# Mutations in a helical minibinder designed against GldH

The starting design was an 82-residue minibinder with three helices, modelled against the gliding motility lipoprotein GldH from the Bacteroidota/Chlorobiota group.

Target sequence: MTAKKTFLYIGSIFAFLFLYSCRETTLFKKSIAIPENLWQVNDTLDFQTEITDNENFFNIFLNVNVKENYLTDNIWLIIDSESPSGNILNDTIMFFIFDQTGKPYGKKHGDIIKNKFLYKAHILFPEKGTYKFTVRHGMRKNDLPRVSSVGLSIEKAE

Starting design: SYEEILRYFQEIQDAGEYILQKDYGPDDPRFEIVLKYKRKVQKIIAKFEEEEPEGSPEEEEKLLEEGKEIIKKFYEELKKEE

Here is the predicted structure of the unmutated complex.
């Protein structure tokens, strides 16, 4: 490979890394695929991350991807969070999938609607260490169809 | 700012969680108010989460003013049910 081609590839790599660096500061992001797009009520989804920054504020999002033919206009989620010292919070929260005209709030990508739901805004983590989150659906039926994936992300608040 | 809109959504969300406690429940008339304004703010959040939200400071300012009006009306309507 000539020196010009090697320099071009290195330059492209640095440009790519620079774009990632300018995009956002995401401290944690994980997504769990739902087998056969059927989220059973006993399928608790676990997220775990190390927090080393207990002095800045963060936003926590739930990233819920549903099929475009999702059946209701909303989704209920039950979230348990556990601090390093074992303090547990339980939240039951509803989010809208479609507006009153049937249009999705999220972004369509093929047959998937991608939703980024705000779970907590402008929070301070009180402890350094391992934080655990468990997520399950809170719909009135045991099996919730047409859910493709459920994720959690933590971003530094600006 | 967008962070202010996220905080408004959190306030509405917190009110909803409070109402869902055992003593009030989801048939409390205040919960319908929570859902009404949650839809409005969730729509604004979705617009900010587009890849290039408005692309202009004037469009961003319009959404921020809309969010301020929504949270003001939320508290006004909520207070009427007390």
């Amino acid at each position: 490979m000539t020196a010009k081609k090697t320099f071009l590839y290195i330059g492209s790599i640095f440009a790519f890394l620079f774009l990632y660096s300018c995009r956002e500061t995401t401290l944690f992001k994980k997504s769990i695929a739902i087998p056969e797009n059927l989220w059973q009520v006993n399928d608790t989804l676990d997220f775990q991350t190390e927090i080393t920054d207990n002095e800045n504020f963060f936003n926590i999002f739930l990233n819920v991807n549903v099929k475009e033919n999702y059946l209701t206009d909303n989704i209920w989620l039950i979230i348990d969070s556990e601090s390093p010292s074992g303090n547990i919070l339980n939240d039951t929260i509803m989010f809208f999938i479609f507006d009153q005209t049937g249009k999705p709030y999220g972004k369509k990508h093929g047959d998937i609607i991608k939703n980024k739901f705000l779970y907590k805004a402008h929070i301070l983590f009180p402890e350094k260490g391992t934080y655990k989150f468990t997520v399950r659906h809170g719909m009135r039926k045991n099996d919730l169809p047409r859910v493709s994936s459920v994720g959690l992300s933590i971003e530094k608040a600006e | 700012s967008y962070e202010e809109i996220l905080r408004y959504f959190q306030e509405i969300q917190d009110a909803g969680e409070y109402i869902l406690q055992k003593d009030y429940g989801p048939d409390d008339p205040r919960f319908e108010i929570v859902l009404k304004y949650k839809r409005k703010v969730q729509k604004i959040i979705a617009k900010f989460e587009e890849e290039e939200p408005e692309g202009s400071p004037e469009e961003e300012e319009k959404l921020l003013e809309e969010g301020k009006e929504i949270i003001k009306k939320f508290y006004e309507e909520l207070k009427k049910e007390e």

Helix 1 of the binder ran along the target's strands, from Asn59 and His122 past Leu118 to Ile93 and Trp76. Helix 2 covered target Met94 and Phe96 and reached toward Tyr105 and Lys107. Several polar binder side chains formed hydrogen bonds to the target's backbone, while helix 3 lay outside the interface.

All structures and outcomes here come from a model, and are plausible predictions that have not been measured. Each variant was made from, and compared with, the best design up to that point, called the working design. Mutations always refer to the binder.

## Helix 2 beside target Tyr105

K43A with E50D scored above the starting design and became the working design. Alanine kept the lysine's packing against target Tyr105, which binder Gln42 now touched as well, so a long side chain seemed unnecessary there. Position 50 only grazed target Lys107 with either acid. These small changes did not clearly explain the gain.

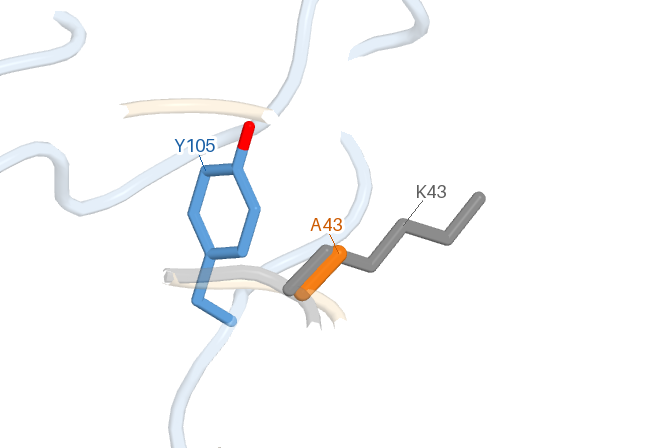
K43A beside target Tyr105, with the old side chain in gray, the new one in orange and target residues in blue. The close-ups each come from a single predicted structure, whose polar contacts are dashed; the discussion ignores those that don't recur across predictions.

## Helix 1 and the surface around target Leu118

The predicted effect of L6M, F9M, E17V and A46Y was negative. Met6 reached beyond target Leu118 to Asn59 and Phe61, Val17 removed a like charge near target Asp91, and Tyr46 rested on target Tyr105. However, Met9 lost the phenylalanine's contact with target Phe95, and binder Arg39 lost a hydrogen bond to Tyr105. These losses may have outweighed the added packing.

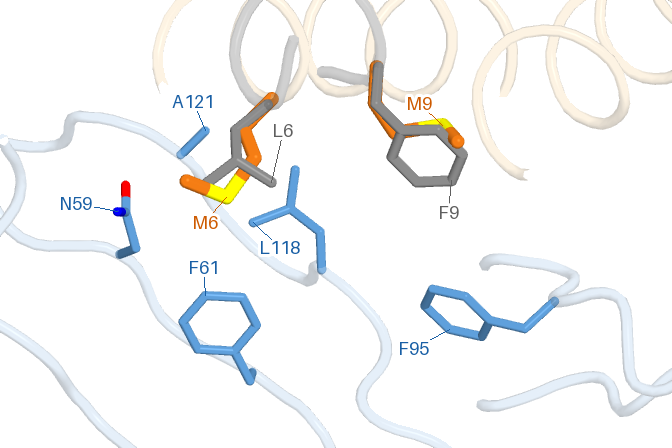
L6M and F9M with target Asn59, Phe61, Phe95 and Leu118.

L6D with Q13V came out far behind in the prediction, and the model could not place the binder reliably. Leu6 had lain against target Leu118, a poor neighbour for a carboxylate. Gln13 had bonded to the backbone of target Leu118 and Tyr119, which a valine side chain cannot do. Either mutation could have been responsible.

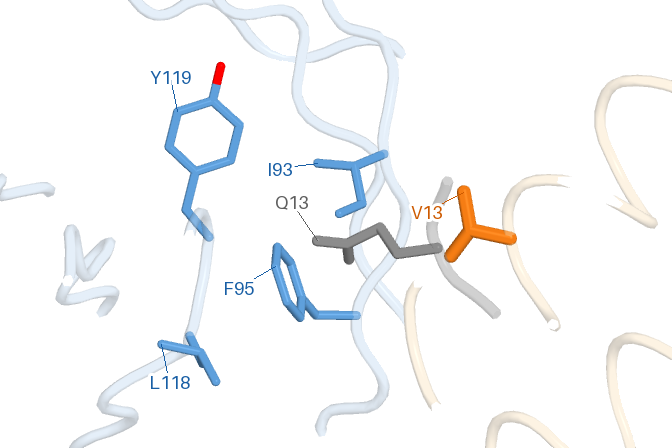
Q13V with target Ile93, Phe95, Leu118 and Tyr119.

Q10W with L35V scored far below the working design. Tryptophan still packed against target Lys120 and Ala121 but lacked the glutamine's hydrogen bond to the Ala121 backbone. The shorter Val35 kept target Phe96 but no longer reached Met94, and binder Phe31 lost contact with target Trp76. Both helices thus appeared to fit less well.

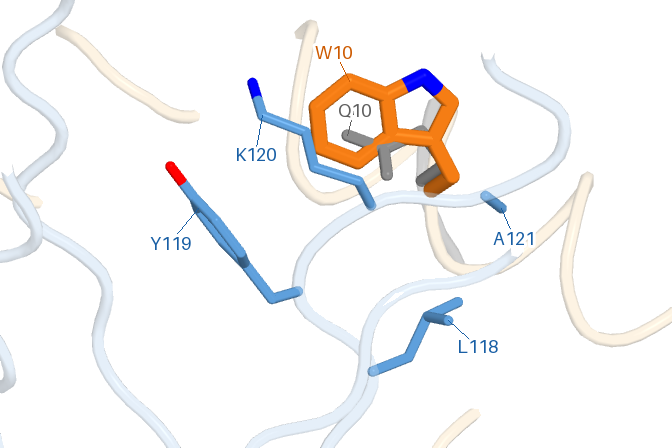
Q10W with target Leu118, Tyr119, Lys120 and Ala121.

Combining L6F, F31Y, E49K and E51Q had a negative predicted effect. Phe6 added contact with target Phe61, but Tyr31 largely gave up the phenylalanine's packing on target Trp76. Position 49 lost its backbone hydrogen bond to target Lys107 and set a positive charge near target Lys116, which was probably unfavourable. Position 51 remained off the interface.

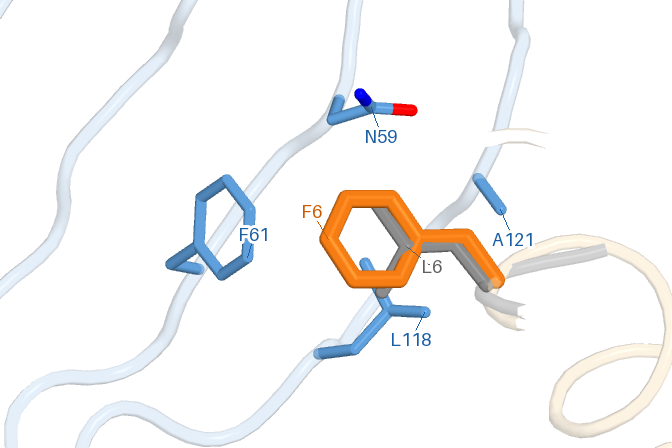
L6F with target Asn59, Phe61 and Leu118.

## Polar contacts along both helices

The variant carrying R7N, Q10W, Q13V and Q42I fell far behind in the prediction and had no dependable binding mode. Binder Arg7 had bonded to target His122, while the three glutamines had bonded to the target backbone at Ala121, Leu118, Tyr119 and Phe96. Replacing those amides with hydrophobic side chains probably left backbone groups without partners.

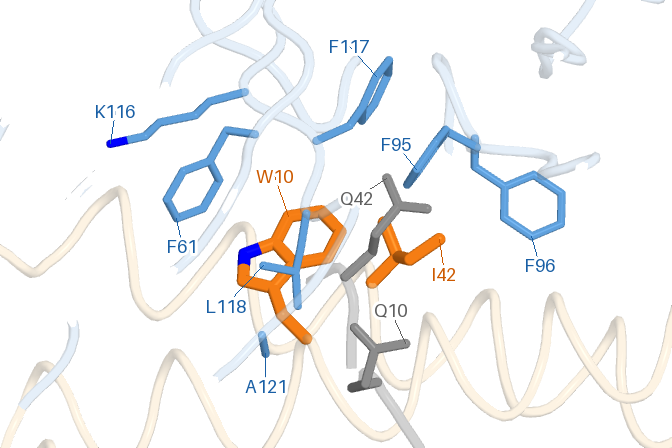
Q10W and Q42I laid onto the earlier design's pose, with target Phe95, Phe96, Leu118 and Ala121.

E3D, E17N, R39H and A43G together scored about level with the working design, which was retained. Asp3 preserved the hydrogen bond to target Asn59, and Asn17 removed the like charge near target Asp91 while making little contact. His39 lost the arginine's salt bridge to target Asp73 but packed against Phe96, Asp99, Gln100 and Tyr105, still bonding to the last. Gly43 scarcely met Tyr105. Gains and losses may have cancelled.

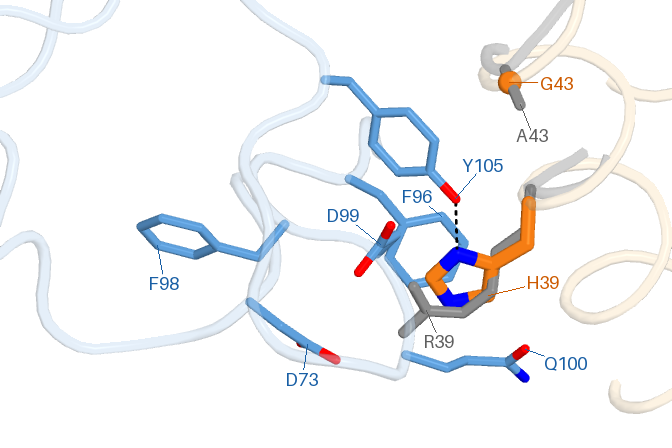
R39H and A43G with target Asp73, Phe96, Asp99, Gln100 and Tyr105.

The predicted effect of K38N with D50N was roughly neutral, and neither was kept. Asn38 lost the lysine's hydrogen bond to the backbone of target Met94, but binder Gln13 now bonded there in place of target Leu118. Asn50 gained a bond to the backbone of target Tyr105 and packed on Lys107. This exchange of partners may have compensated for the shorter side chain at 38.

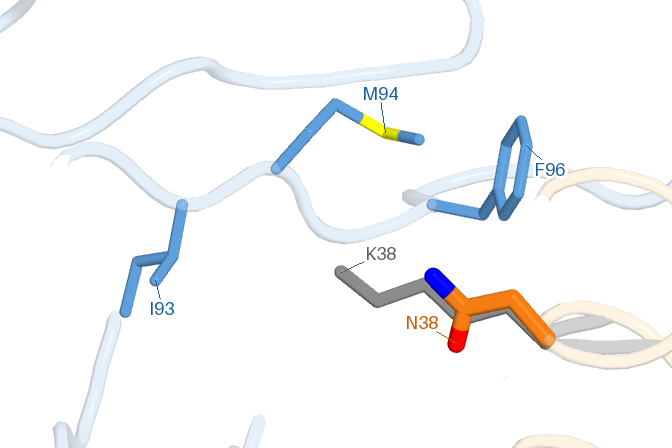
K38N with target Ile93, Met94 and Phe96.

## The strand carrying target Asp91 and Ile93

Y2K, Q13N, E17M and E51A came out ahead in the prediction, and all four entered the working design. Asn13 retained an amide, the bond to the backbone of target Leu118 and packing on Ile93, although it gave up Phe95 and Tyr119. Met17 replaced a negative charge near target Asp91 with a flexible, nonpolar chain that covered both Asp91 and Ile93. Lys2 and Ala51 made no lasting contact. Position 17 offered a plausible explanation, but the variants that removed its charge with valine or asparagine had not improved, and no mutation was isolated.

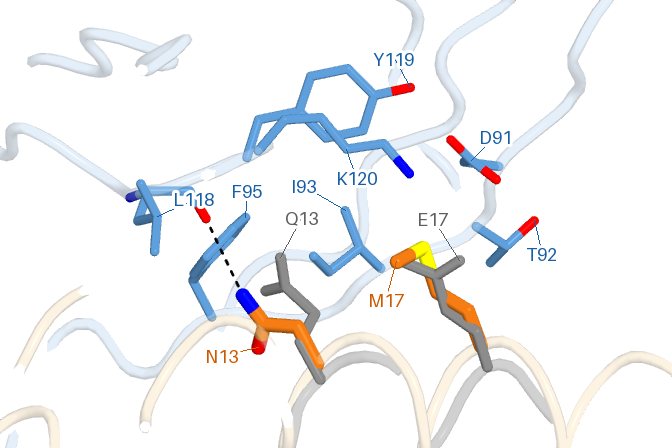
Q13N and E17M with target Asp91, Ile93, Phe95, Leu118 and Tyr119.

## The ends and centre of the interface

E3S with A46Q scored below the new working design. Serine seemed too short to replace the glutamate, which had bonded to target Asn59 and packed on Ala157 and Glu158. Gln46 traded packing on target Tyr105 for contact with Gly106 and a bond to the Lys116 backbone. Binder Phe9 also lost target Phe95 and Leu118, suggesting that helix 1 had shifted.

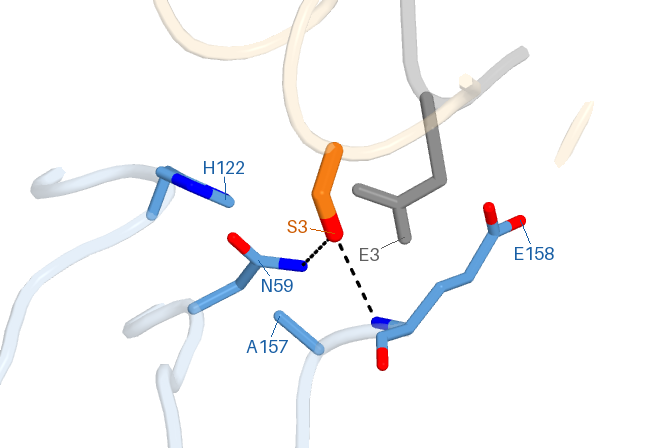
E3S with target Asn59, His122, Ala157 and Glu158.

For N13R, K38G, Q42D and E49Q, the predicted effect was strongly negative, with no trustworthy placement of the binder. The original residues at 13, 38 and 42 had bonded to the backbone of target Leu118, Met94 and Phe96, respectively. Arginine may have been too bulky for its site, glycine offered no side chain, and aspartate would have put a charge beside Phe96.

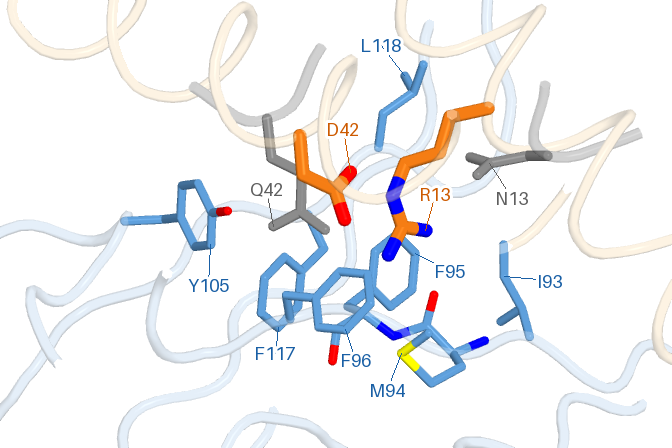
N13R and Q42D laid onto the earlier design's pose, with target Ile93, Phe95, Phe96 and Leu118.

F9L, N13Q, L35E and E49L finished behind the working design in the prediction. Leu9 did not reach target Phe95 or Leu118, and Glu35 lost target Met94. Gln13 kept the bond to the Leu118 backbone but not the packing on target Ile93. Leu49 exchanged its backbone bond to target Lys107 for contact with Phe61 and Lys116, apparently too little to offset the hydrophobic packing lost elsewhere.

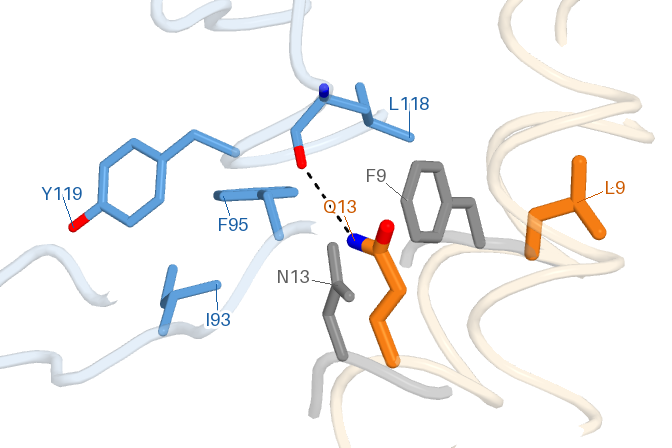
N13Q and F9L with target Ile93, Phe95, Leu118 and Tyr119.

A variant with R7E, N13V, K38L and A43R scored far below the working design. Glu7 still bonded to target His122, and Arg43 gained a salt bridge to target Asp99. Val13 and Leu38 kept some packing but lost the bonds to the backbone of target Leu118 and Met94, and binder Glu3 let go of target Asn59. The new salt bridge evidently could not make up for the other changes.

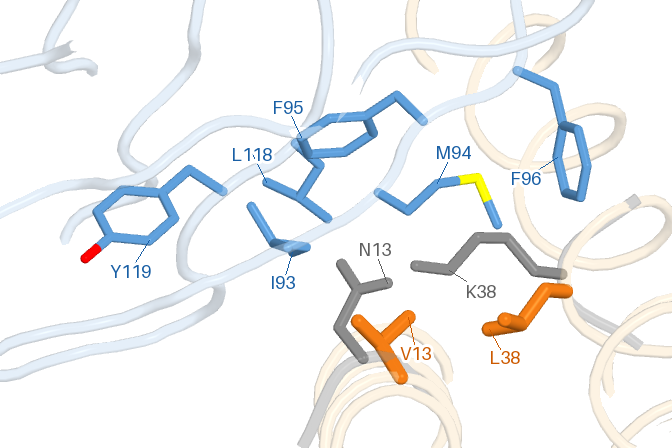
K38L and N13V with target Ile93, Met94, Phe96 and Leu118.

E3S with R7Q had a large negative predicted effect. Both shorter side chains kept some packing, Ser3 on target Glu158 and Gln7 on target His122, but the hydrogen bonds to Asn59 and His122 disappeared. Farther along, binder Asn13 lost its bond to target Leu118, and Met17 lost target Ile93. The start of helix 1 may therefore have helped to position the rest.

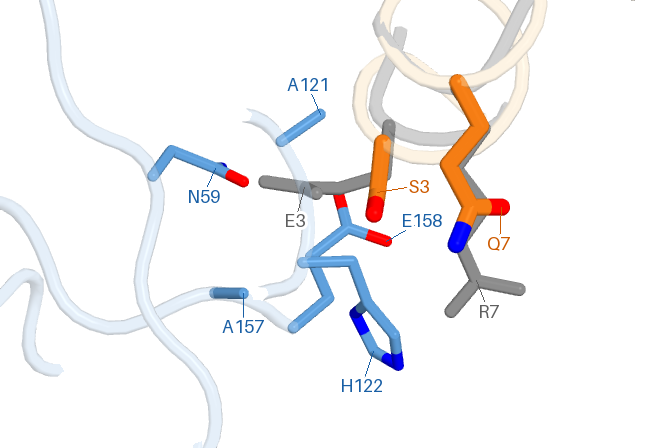
E3S and R7Q with target Asn59, His122, Ala157 and Glu158.

## Helix 2 at target Phe96, and the outer surface

Together, E3G, K38P, R39Y and E49K came out far behind in the prediction, leaving the binder's position uncertain. Glycine removed the side chain that had bonded to target Asn59, and proline was likely to distort helix 2 where it met target Met94. Tyrosine could not reproduce the salt bridge from binder Arg39 to target Asp73. Their separate contributions could not be resolved.

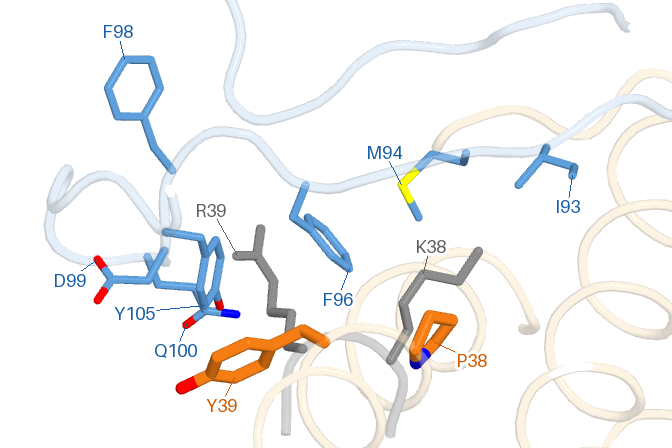
R39Y and K38P laid onto the earlier design's pose, with target Met94, Phe96, Phe98 and Gln100.

E69K with E81Y left the prediction essentially unchanged and was not carried forward. Both positions lay on helix 3 and had no sustained contact with the target before or after mutation, which probably explained the tolerance of a charge reversal and an added aromatic ring.

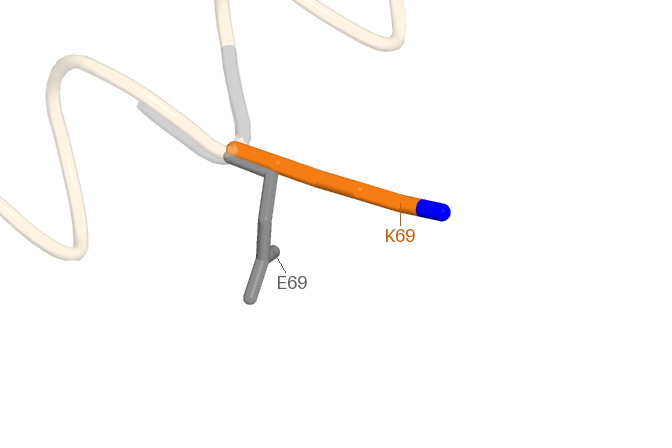
E69K, with no target residue close enough to be drawn.

D14Q, Q21T, R39Y and D50E scored far below the working design, and the model found no convincing complex. Positions 14, 21 and 50 had only brushed target Lys120, Asn90 and Lys107, making the loss of the well-connected Arg39 the likeliest cause. Since a variant with histidine had been tolerated, the size or shape of tyrosine may have mattered more than the missing charge.

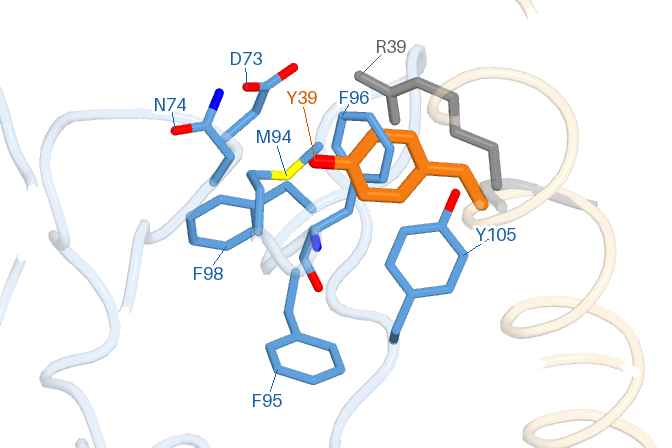
R39Y laid onto the earlier design's pose, with target Asp73, Phe96, Phe98 and Tyr105.

E4Q with I45L came out about even in the prediction, so the working design stood. Both mutations were conservative, and neither position engaged the target consistently with the old or the new side chain.

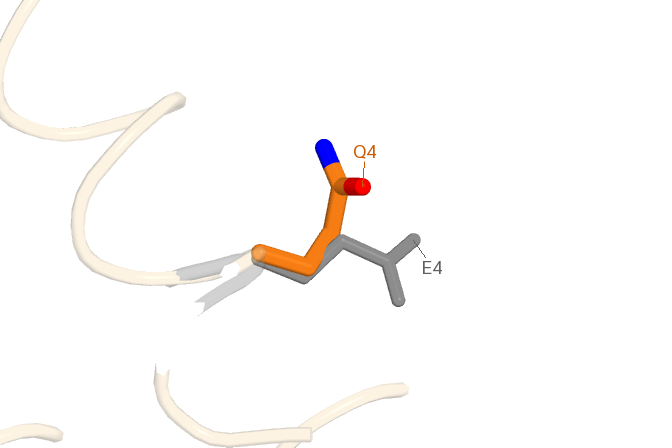
E4Q, with no target residue close enough to be drawn.

## The resulting interface

The best design overall carried Y2K, Q13N, E17M, K43A, E50D and E51A. It scored above the starting design, and its interface was predicted with confidence.

Final design: SKEEILRYFQEINDAGMYILQKDYGPDDPRFEIVLKYKRKVQAIIAKFEDAEPEGSPEEEEKLLEEGKEIIKKFYEELKKEE

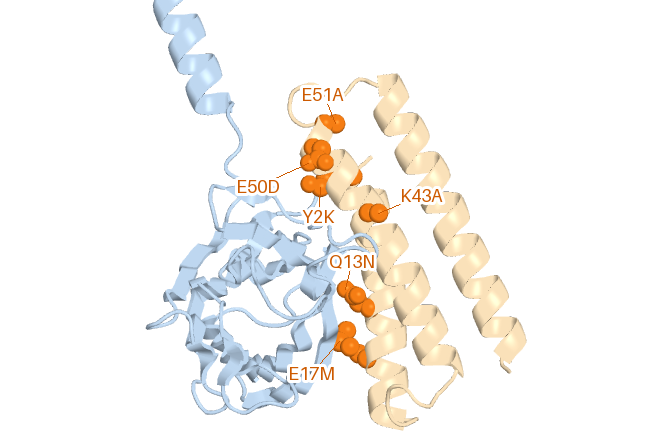
The whole final complex, with the target in pale blue, the binder in pale orange and side chains that differ from the start as orange spheres.

The predictions favoured a binder that combined hydrophobic packing with hydrogen bonds to the target's backbone. The preferred polar residues were amides at binder positions 10, 13 and 42, facing target Ala121, Leu118 and Phe96, and lysine at 38, facing Met94, although asparagine was tolerated there in one combination. At the edges, the model favoured an acidic residue at 3 for target Asn59, arginine at 7 for His122, arginine or possibly histidine at 39, and glutamate at 49 beside Lys107.

For packing, it favoured binder Leu6 and Phe9 on target Leu118, Leu20 and Phe31 on Trp76, and Leu35 across Met94 and Phe96. Methionine suited position 17 beside target Asp91 and Ile93, and alanine sufficed at 43 and 46 near Tyr105.

Because mutations were always tested in groups, these assignments remain inferences. The predictions argued against hydrophobic replacements for the side chains that bonded to backbone, serine or glycine at 3, smaller side chains at 9 or 35, tyrosine at 39, and glycine or proline at 38.